Side-chain requirements for a minibinder against a Mycobacteriaceae cyclase

The site on this Mycobacteriaceae cyclase poses a mixed chemical problem: a binder must cover exposed aliphatic side chains while accommodating a charged arginine and polar backbone groups nearby. The binder here is a helical protein of 63 residues. All structures and effects on binding are computed estimates, and none has been tested experimentally.

Target sequence: MIQERIDIAVAARPETVLEVLKDVESVDGWLRPHLPAWPPVTSTMTVLECFDDGSPRLVRTISSTLGITDDSLTEYQWYPDGCRLTLLESRTLRHNVSRFTVIPDEPESRLTADISLDLKIRLPGLLERQLKKTQVGFVRSFQRALAAESARRESHS

Starting binder: SWLRDAVFEVGDELMEQGDVELFIEIARALYYMFADPGATEEEIEKEIDKVIDEYFEDYKKRN

A model of the two together, with the target as the first chain:
């Protein structure tokens, strides 16, 4: 079980950060420049269902890391200040819960990610540690990408 | 080697789950992740093919 907290500054108002969080299908357009060259990662997110207010409820992610593919299903819960993502199905993960919280830091924001993750497969300790490190690194890259996109949208509004 | 042992351990778990494709993907990722810095892609692929062949021969003997 991995449990990590990652907190970053975002040069955007909380409302802007929340808009980017809800714009799930845009991720493919702004994530890639923030991913490291190695290990190779691909990810495509598709919203399958929305709540009545149009925010995403069920999201399918087709991904590859080091050639290991996954087709996962994640359920969203939305709050006034963020969201919680709960993994429903995955080829490789037993458990994955993420809580994103947007905190006002006028005139800007902070974004906190609380993640917990567990693999379906028992792995040797060295490999398990490396894969866990890679997953945490992905979340750090995602938060930086989200912060950059939020800042970009803020500067054009 | 510990890589071979790791592949065999993962193989047994994934064959029980019936996901041979995922087993092969993980075995390949293991060998690329922990390859010697000077190893060529050709050398790594040969080792992967060898360990996968060895695993399936062992699996057949047990089943």
């Amino acid at each position: 079980m991995i449990q990590e907290r990652i907190d970053i500054a975002v040069a955007a108002r909380p409302e802007t950060v929340l808009e980017v969080l809800k714009d799930v299908e845009s991720v493919d357009g702004w994530l890639r420049p923030h991913l490291p060259a190695w290990p190779p990662v691909t990810s495509t997110m598709t919203v399958l269902e929305c709540f009545d207010d149009g925010s995403p409820r069920l999201v399918r992610t087709i991904s590859s890391t080091l050639g290991i593919t996954d087709d996962s299903l994640t359920e969203y819960q939305w709050y006034p200040d963020g969201c919680r993502l709960t993994l429903l199905e995955s080829r490789t993960l037993r458990h994955n819960v993420s809580r994103f919280t947007v905190i006002p830091d006028e005139p800007e924001s902070r974004l906190t990610a609380d993640i917990s993750l567990d693999l379906k497969i028992r792995l040797p300790g060295l490999l398990e540690r490396q894969l866990k490190k890679t997953q945490v690194g992905f979340v750090r890259s995602f938060q930086r990408a989200l912060a950059a996109e939020s800042a970009r949208r803020e500067s054009h509004s | 080697s510990w890589l071979r042992d790791a592949v065999f351990e993962v193989g047994d778990e994934l064959m029980e789950q019936g996901d041979v494709e995922l087993f092969i993907e993980i075995a390949r990722a293991l060998y690329y992740m922990f390859a010697d810095p000077g190893a060529t892609e050709e050398e790594i692929e040969k080792e992967i093919d060898k360990v996968i062949d060895e695993y399936f021969e062992d699996y057949k003997k047990r089943n």

Initially, binder helix 1 rests against the target loop carrying Ile121 and Pro124. Helix 2 reaches from target Arg91, past the strand residues Ile68 and Thr69, to the helical Leu126 and Leu127. Each trial mutates the parent, the best binder so far, and is compared with it.

Trial 1. Glu25Val is predicted to bind far more loosely than the parent. On helix 2, Glu25 lies against target Ile68, hydrogen-bonds to the backbone and side chain of Thr69, and forms a salt bridge with Arg91. Valine can supply none of these polar bonds, which may explain why no reliable complex emerges.

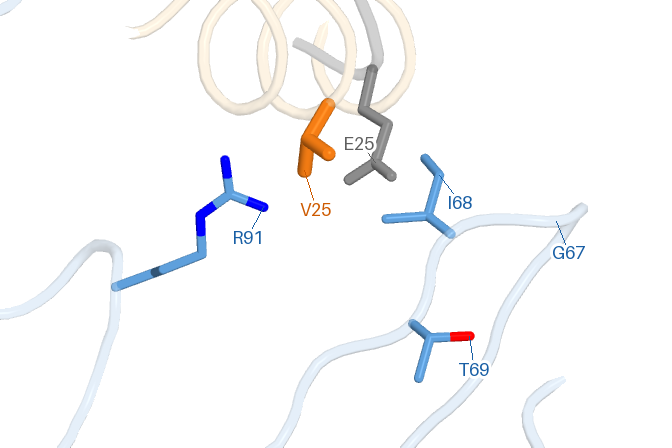
Glu25Val near target Ile68, Thr69 and Arg91, with the old side chain gray, the new one orange and target residues blue. In every panel, a dashed line is a polar contact in that particular model; some don't hold up in repeat predictions, and the text doesn't count them.

Trial 2. After Glu13Leu, predicted binding deteriorates. Glu13, on helix 1, touches target Ile121. Leucine might seem a natural partner for isoleucine, but the variant's placement is uncertain, and this contact does not explain the loss.

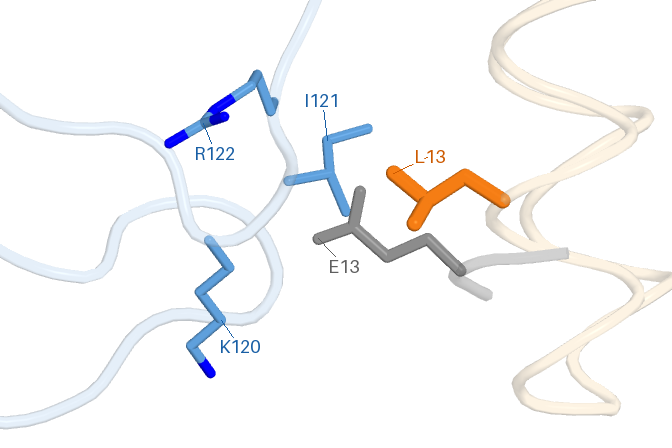
Glu13Leu beside target Lys120, Ile121 and Arg122.

Trial 3. Introducing Glu13Ala is expected to lower binding. Alanine has little reach toward target Ile121, and the complex is again poorly defined. Together with the leucine result, this suggests that the position benefits from a polar tip.

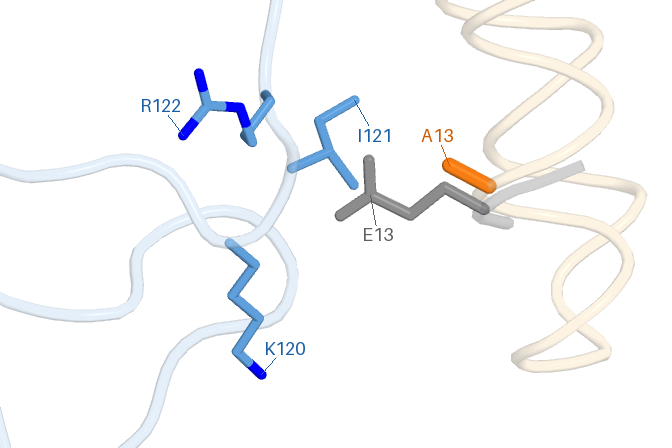
Glu13Ala beside target Lys120, Ile121 and Arg122.

Trial 4. Leu22Tyr produces essentially unaltered binding in the model, and the parent stays. On helix 2, Leu22 contacts target Arg91 and Thr92, whereas tyrosine keeps only Arg91. The salt bridge from binder Asp19 to target Arg91 is among the other losses, perhaps offset by new packing on target Leu66, Ile121 and Pro124.

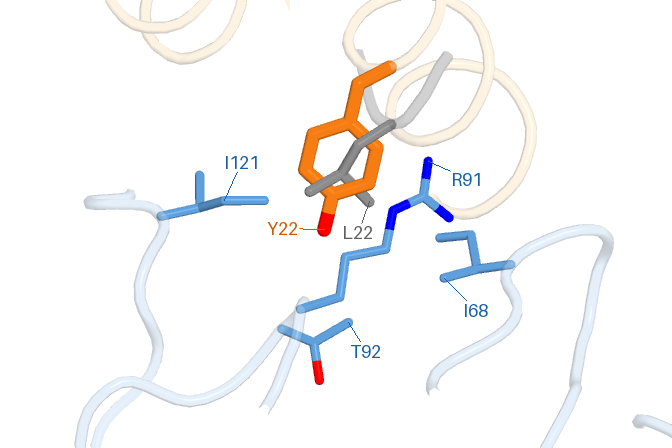
Leu22Tyr among target Ile68, Arg91, Thr92 and Ile121.

Trial 5. Ala29His/Leu30Ile/Phe34Tyr is predicted to make the design bind far worse. The original helix 2 residues cover target Ile68, Leu127 and Leu126, respectively. Added polarity may suit this hydrophobic patch poorly, but the variant has no dependable bound structure and no mutation can be singled out.

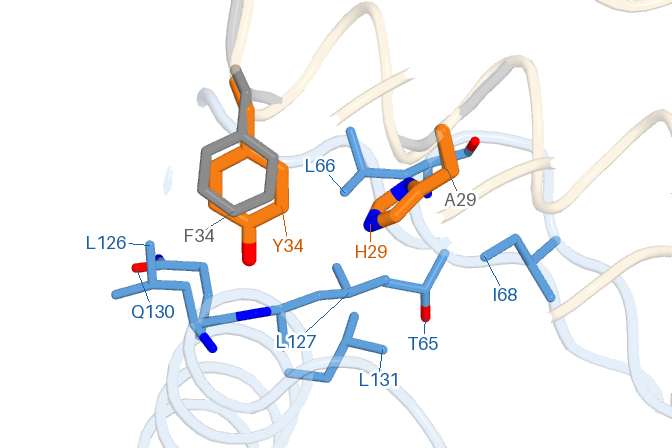
Ala29His and Phe34Tyr, overlaid on the parent's pose, near target Ile68, Leu126 and Leu127.

Trial 6. In silico, Leu22His should lower affinity sharply. Leucine's packing on target Arg91 and Thr92 gives way to an unsettled complex. Histidine may offer the arginine's aliphatic stem less nonpolar surface than either leucine or tyrosine.

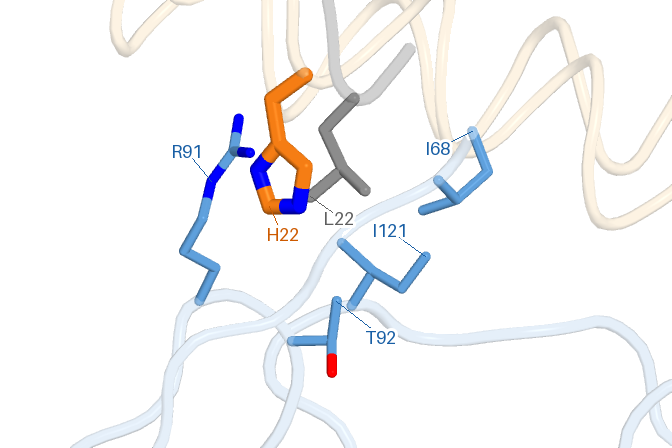
Leu22His among target Ile68, Arg91, Thr92 and Ile121.

Trial 7. Glu13Met/Glu25Trp/Phe34Met is modelled as a much looser binder than the parent. The mutations alter residues facing target Ile121, Thr69 and Leu126, and no clear binding geometry results. Losing the polar bonds of binder Glu25 is a plausible cause, though it is not isolated here.

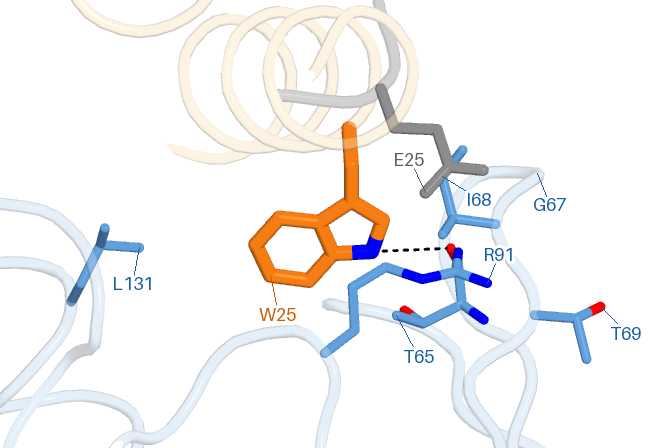
Glu25Trp near target Ile68, Thr69 and Arg91.

Trial 8. With Glu25Gln, modelled binding improves, and the variant becomes the parent. Glutamine retains the hydrogen bonds to target Thr69 and the packing on Ile68, and replaces the Arg91 salt bridge with a hydrogen bond. Binder Glu21 now pairs with that arginine. A neutral amide may preserve the network while letting a neighboring carboxylate supply the charge.

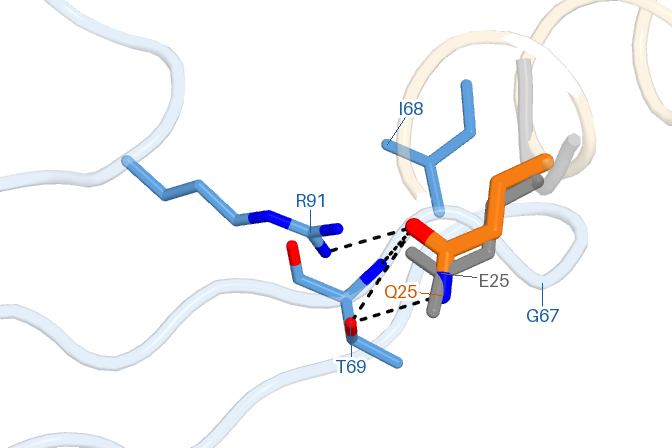
Glu25Gln near target Ile68, Thr69 and Arg91.

Trial 9. Introducing Asp19Glu/Gln25Glu/Ala29Gly is expected to reduce binding greatly. It lengthens the loop residue paired with target Arg91, reverses the previous gain, and removes a methyl group from against target Ile68. Glycine may also loosen helix 2, but the complex is ill defined and these effects cannot be separated.

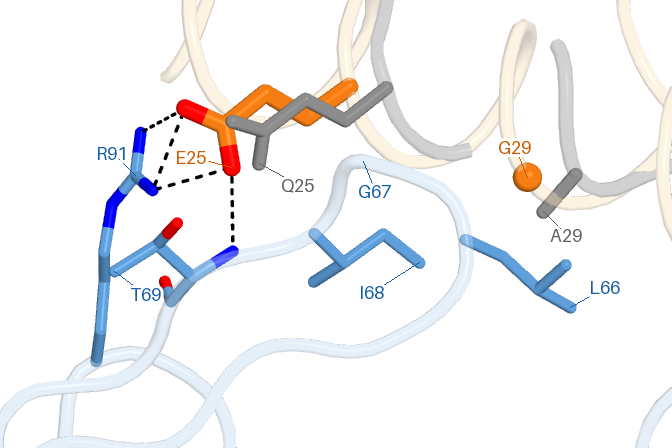
Gln25Glu and Ala29Gly near target Ile68, Thr69 and Arg91.

Trial 10. Trp2Tyr produces tighter predicted binding and is carried forward. Near the start of helix 1, tryptophan leans on target Leu126, while tyrosine makes no consistent target contact in this model. The contacts do not account for the gain.

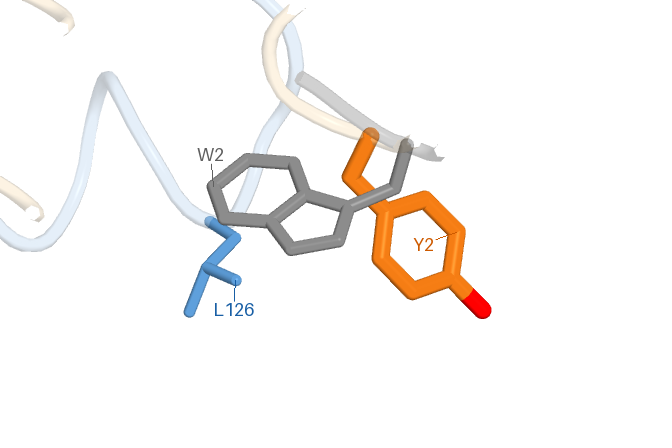
Trp2Tyr beside target Leu126.

Trial 11. Glu13Gln/Gln17Leu/Met33Leu makes the design bind better in the model, and all three mutations are kept. Gln13 preserves the Ile121 contact and a hydrogen bond to the target Arg122 backbone, both made by Glu13 in this parent, and adds packing on Arg122. Leu17, like the glutamine, only grazes target Ile121. Leu33 keeps target Leu66 and Gln130 but exchanges Leu131 for Trp38. Better nonpolar packing may contribute, although the credit belongs to the set.

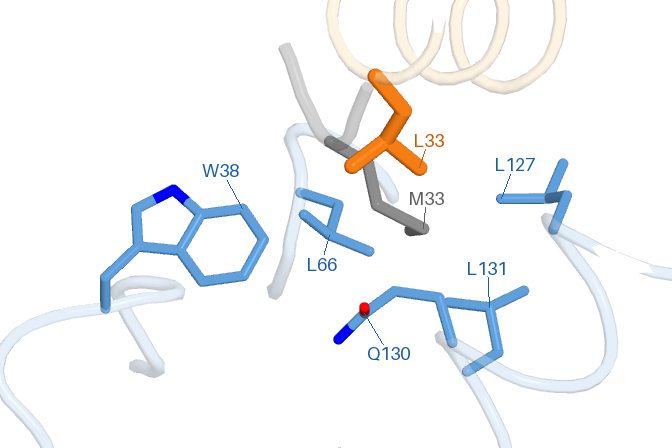
Met33Leu among target Trp38, Leu66, Gln130 and Leu131.

Trial 12. By computation, Val10Arg/Gln13Ser/Gln25Glu should weaken affinity substantially. A large cation replaces a valine that skims the target loop from Ile121 to Pro124, serine shortens the reach toward target Arg122, and binder position 25 regains its less favored charge. Any of these could underlie the lack of a convincing complex.

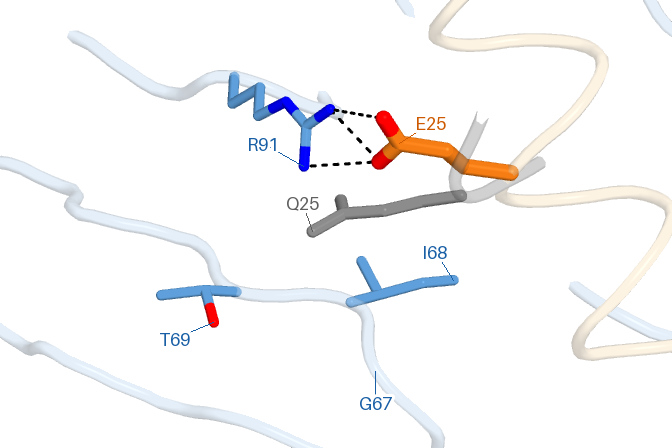
Gln25Glu near target Ile68, Thr69 and Arg91.

Trial 13. Val10Ile is predicted to be a looser binder than the parent. Isoleucine turns glancing contacts into packing on target Ile121 and Leu123, and binder Tyr2 gains contacts too. However, binder Ala6 leaves target Pro124, Ile26 leaves Leu123, and Gln25 loses its bond to the Thr69 side chain. The extra bulk appears to shift the interface.

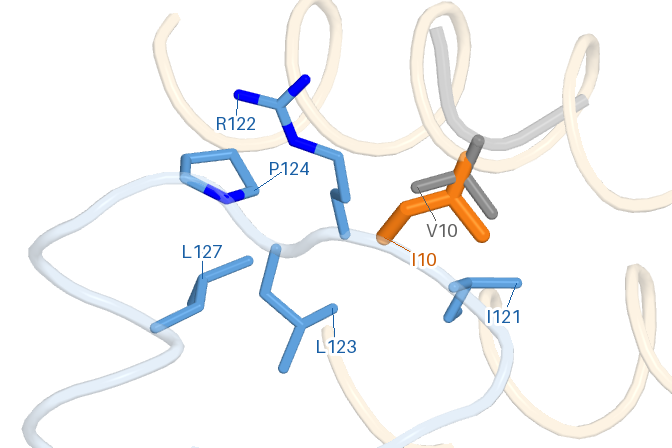
Val10Ile against target Ile121, Leu123 and Pro124.

Trial 14. After Leu22Ala, computed binding deteriorates severely, and the binder cannot be placed reliably. A methyl group is probably too short to replace leucine against target Arg91 and Thr92.

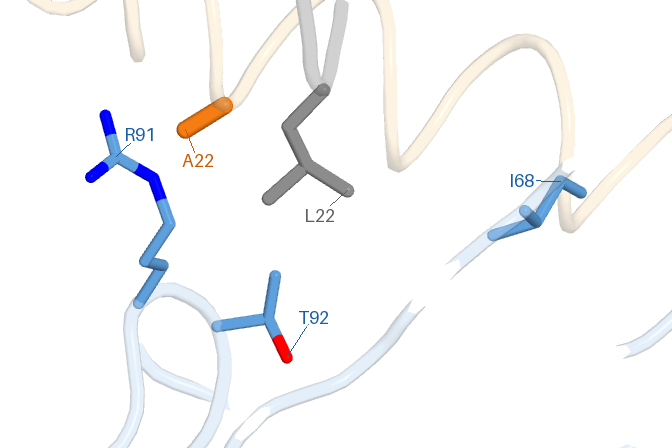
Leu22Ala near target Ile68, Arg91 and Thr92.

Trial 15. Introducing Leu22Ile is predicted to lower binding greatly. Isoleucine still touches target Arg91 and Thr92, but binder Gln25 loses its bond to Arg91, and binder Ile26 and Leu30 lose target Leu123 and Pro124. Hydrophobicity alone seems insufficient, and branching next to the backbone may change how helix 2 sits.

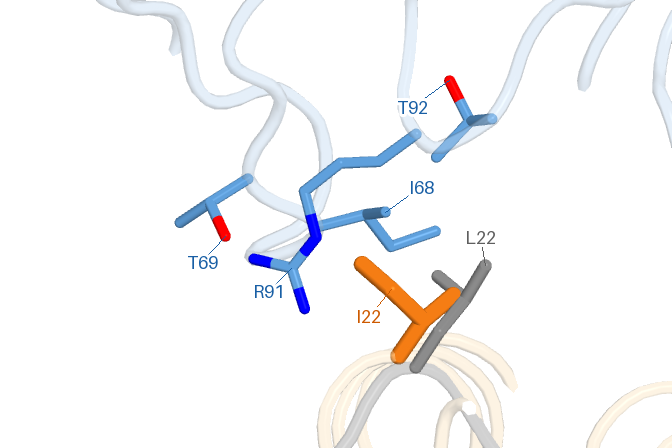
Leu22Ile near target Ile68, Thr69, Arg91 and Thr92.

Trial 16. Glu21Arg produces far weaker modelled binding. The salt bridge from helix 2 to target Arg91 becomes a close approach of positive charges. Binder Tyr2 and Val10 gain contacts, but Gln25 loses its hydrogen bonds to target Thr69, suggesting that repulsion disturbs the adjacent network.

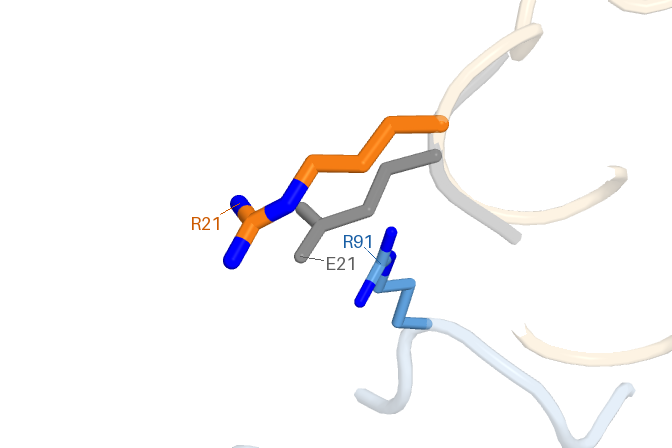
Glu21Arg beside target Arg91.

Trial 17. Leu30Tyr is predicted to make the design bind better, and it joins the parent. Tyrosine maintains leucine's packing on target Pro124 and Leu127 and adds a hydrogen bond to the Pro124 backbone. Binder Glu9 also gains contact with Pro124, and binder Ala29 with Leu127. A ring tipped with a hydroxyl seems suited to a nonpolar surface with an available carbonyl.

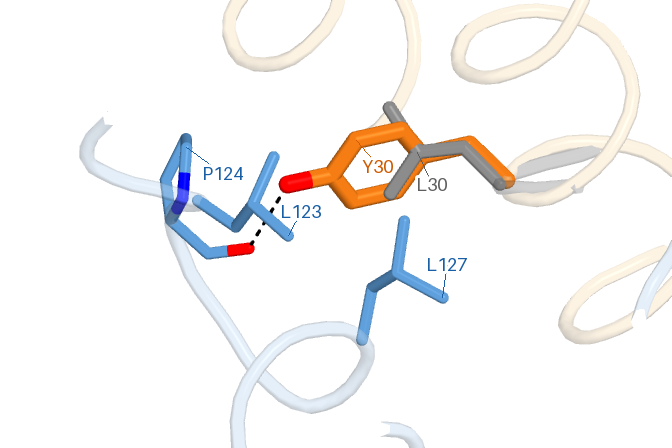
Leu30Tyr against target Leu123, Pro124 and Leu127.

Trial 18. In silico, Tyr2Ser/Ala29Met/Phe34Val should cut affinity sharply. In this parent, Tyr2 touches target Gly125 and bonds to the Leu126 backbone, while serine holds neither. Met29 adds target Leu66 and Leu131, Val34 loses target Leu127, and binder Gln25 loses its bonds to Thr69. The added packing apparently cannot repay the losses, though individual effects are unresolved.

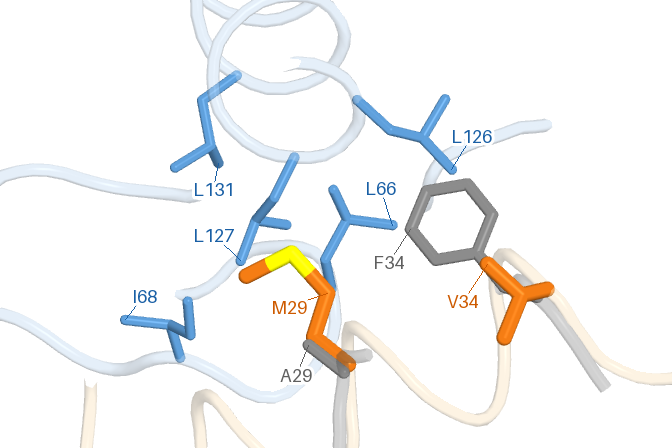
Ala29Met and Phe34Val among target Leu66, Ile68, Leu126, Leu127 and Leu131.

Trial 19. Glu21Trp is expected to bind far more loosely than the parent. Tryptophan cannot form the salt bridge to target Arg91, and no trustworthy complex is found. As with arginine at this position, the result points to a need for negative charge.

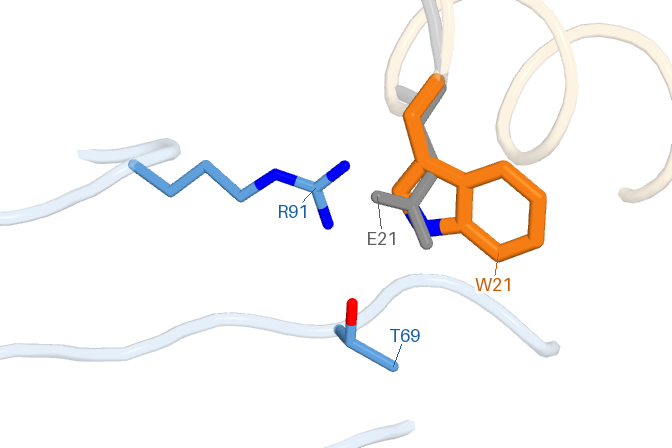
Glu21Trp, overlaid on the parent's pose, near target Thr69 and Arg91.

The best design comes from trial 17 and carries Trp2Tyr/Glu13Gln/Gln17Leu/Glu25Gln/Leu30Tyr/Met33Leu. It is predicted to bind far better than the starting binder, with a confidently modelled interface.

Final binder: SYLRDAVFEVGDQLMELGDVELFIQIARAYYYLFADPGATEEEIEKEIDKVIDEYFEDYKKRN

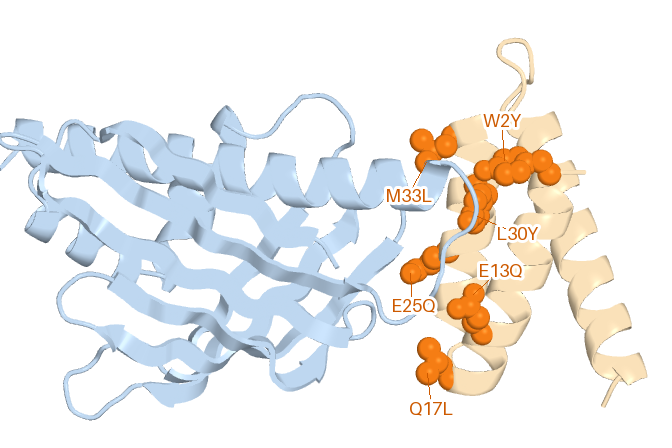
The final complex, with the target pale blue, the binder pale orange and side chains that differ from the start as orange spheres.

Around target Arg91 and Thr69, the predictions favor a polar network: carboxylates at binder positions 19 and 21, and glutamine at 25. Beside them, position 22 suits leucine and tolerates tyrosine in the starting design. Along the target stretch from Ile121 to Leu126, they favor side chains that both pack and hydrogen-bond to backbone, namely binder Tyr2, Gln13 and Tyr30. Binder Ala6, Leu14, Ile26, Ala29, Leu33 and Phe34 provide hydrophobic cover, although none is tested alone.

The predictions disfavor arginine or tryptophan at binder position 21, nonpolar replacements at 13 and 25, histidine, alanine or isoleucine at 22, and extra bulk at 10. They also argue against gaining packing at the expense of the hydrogen bonds between binder Gln25 and target Thr69.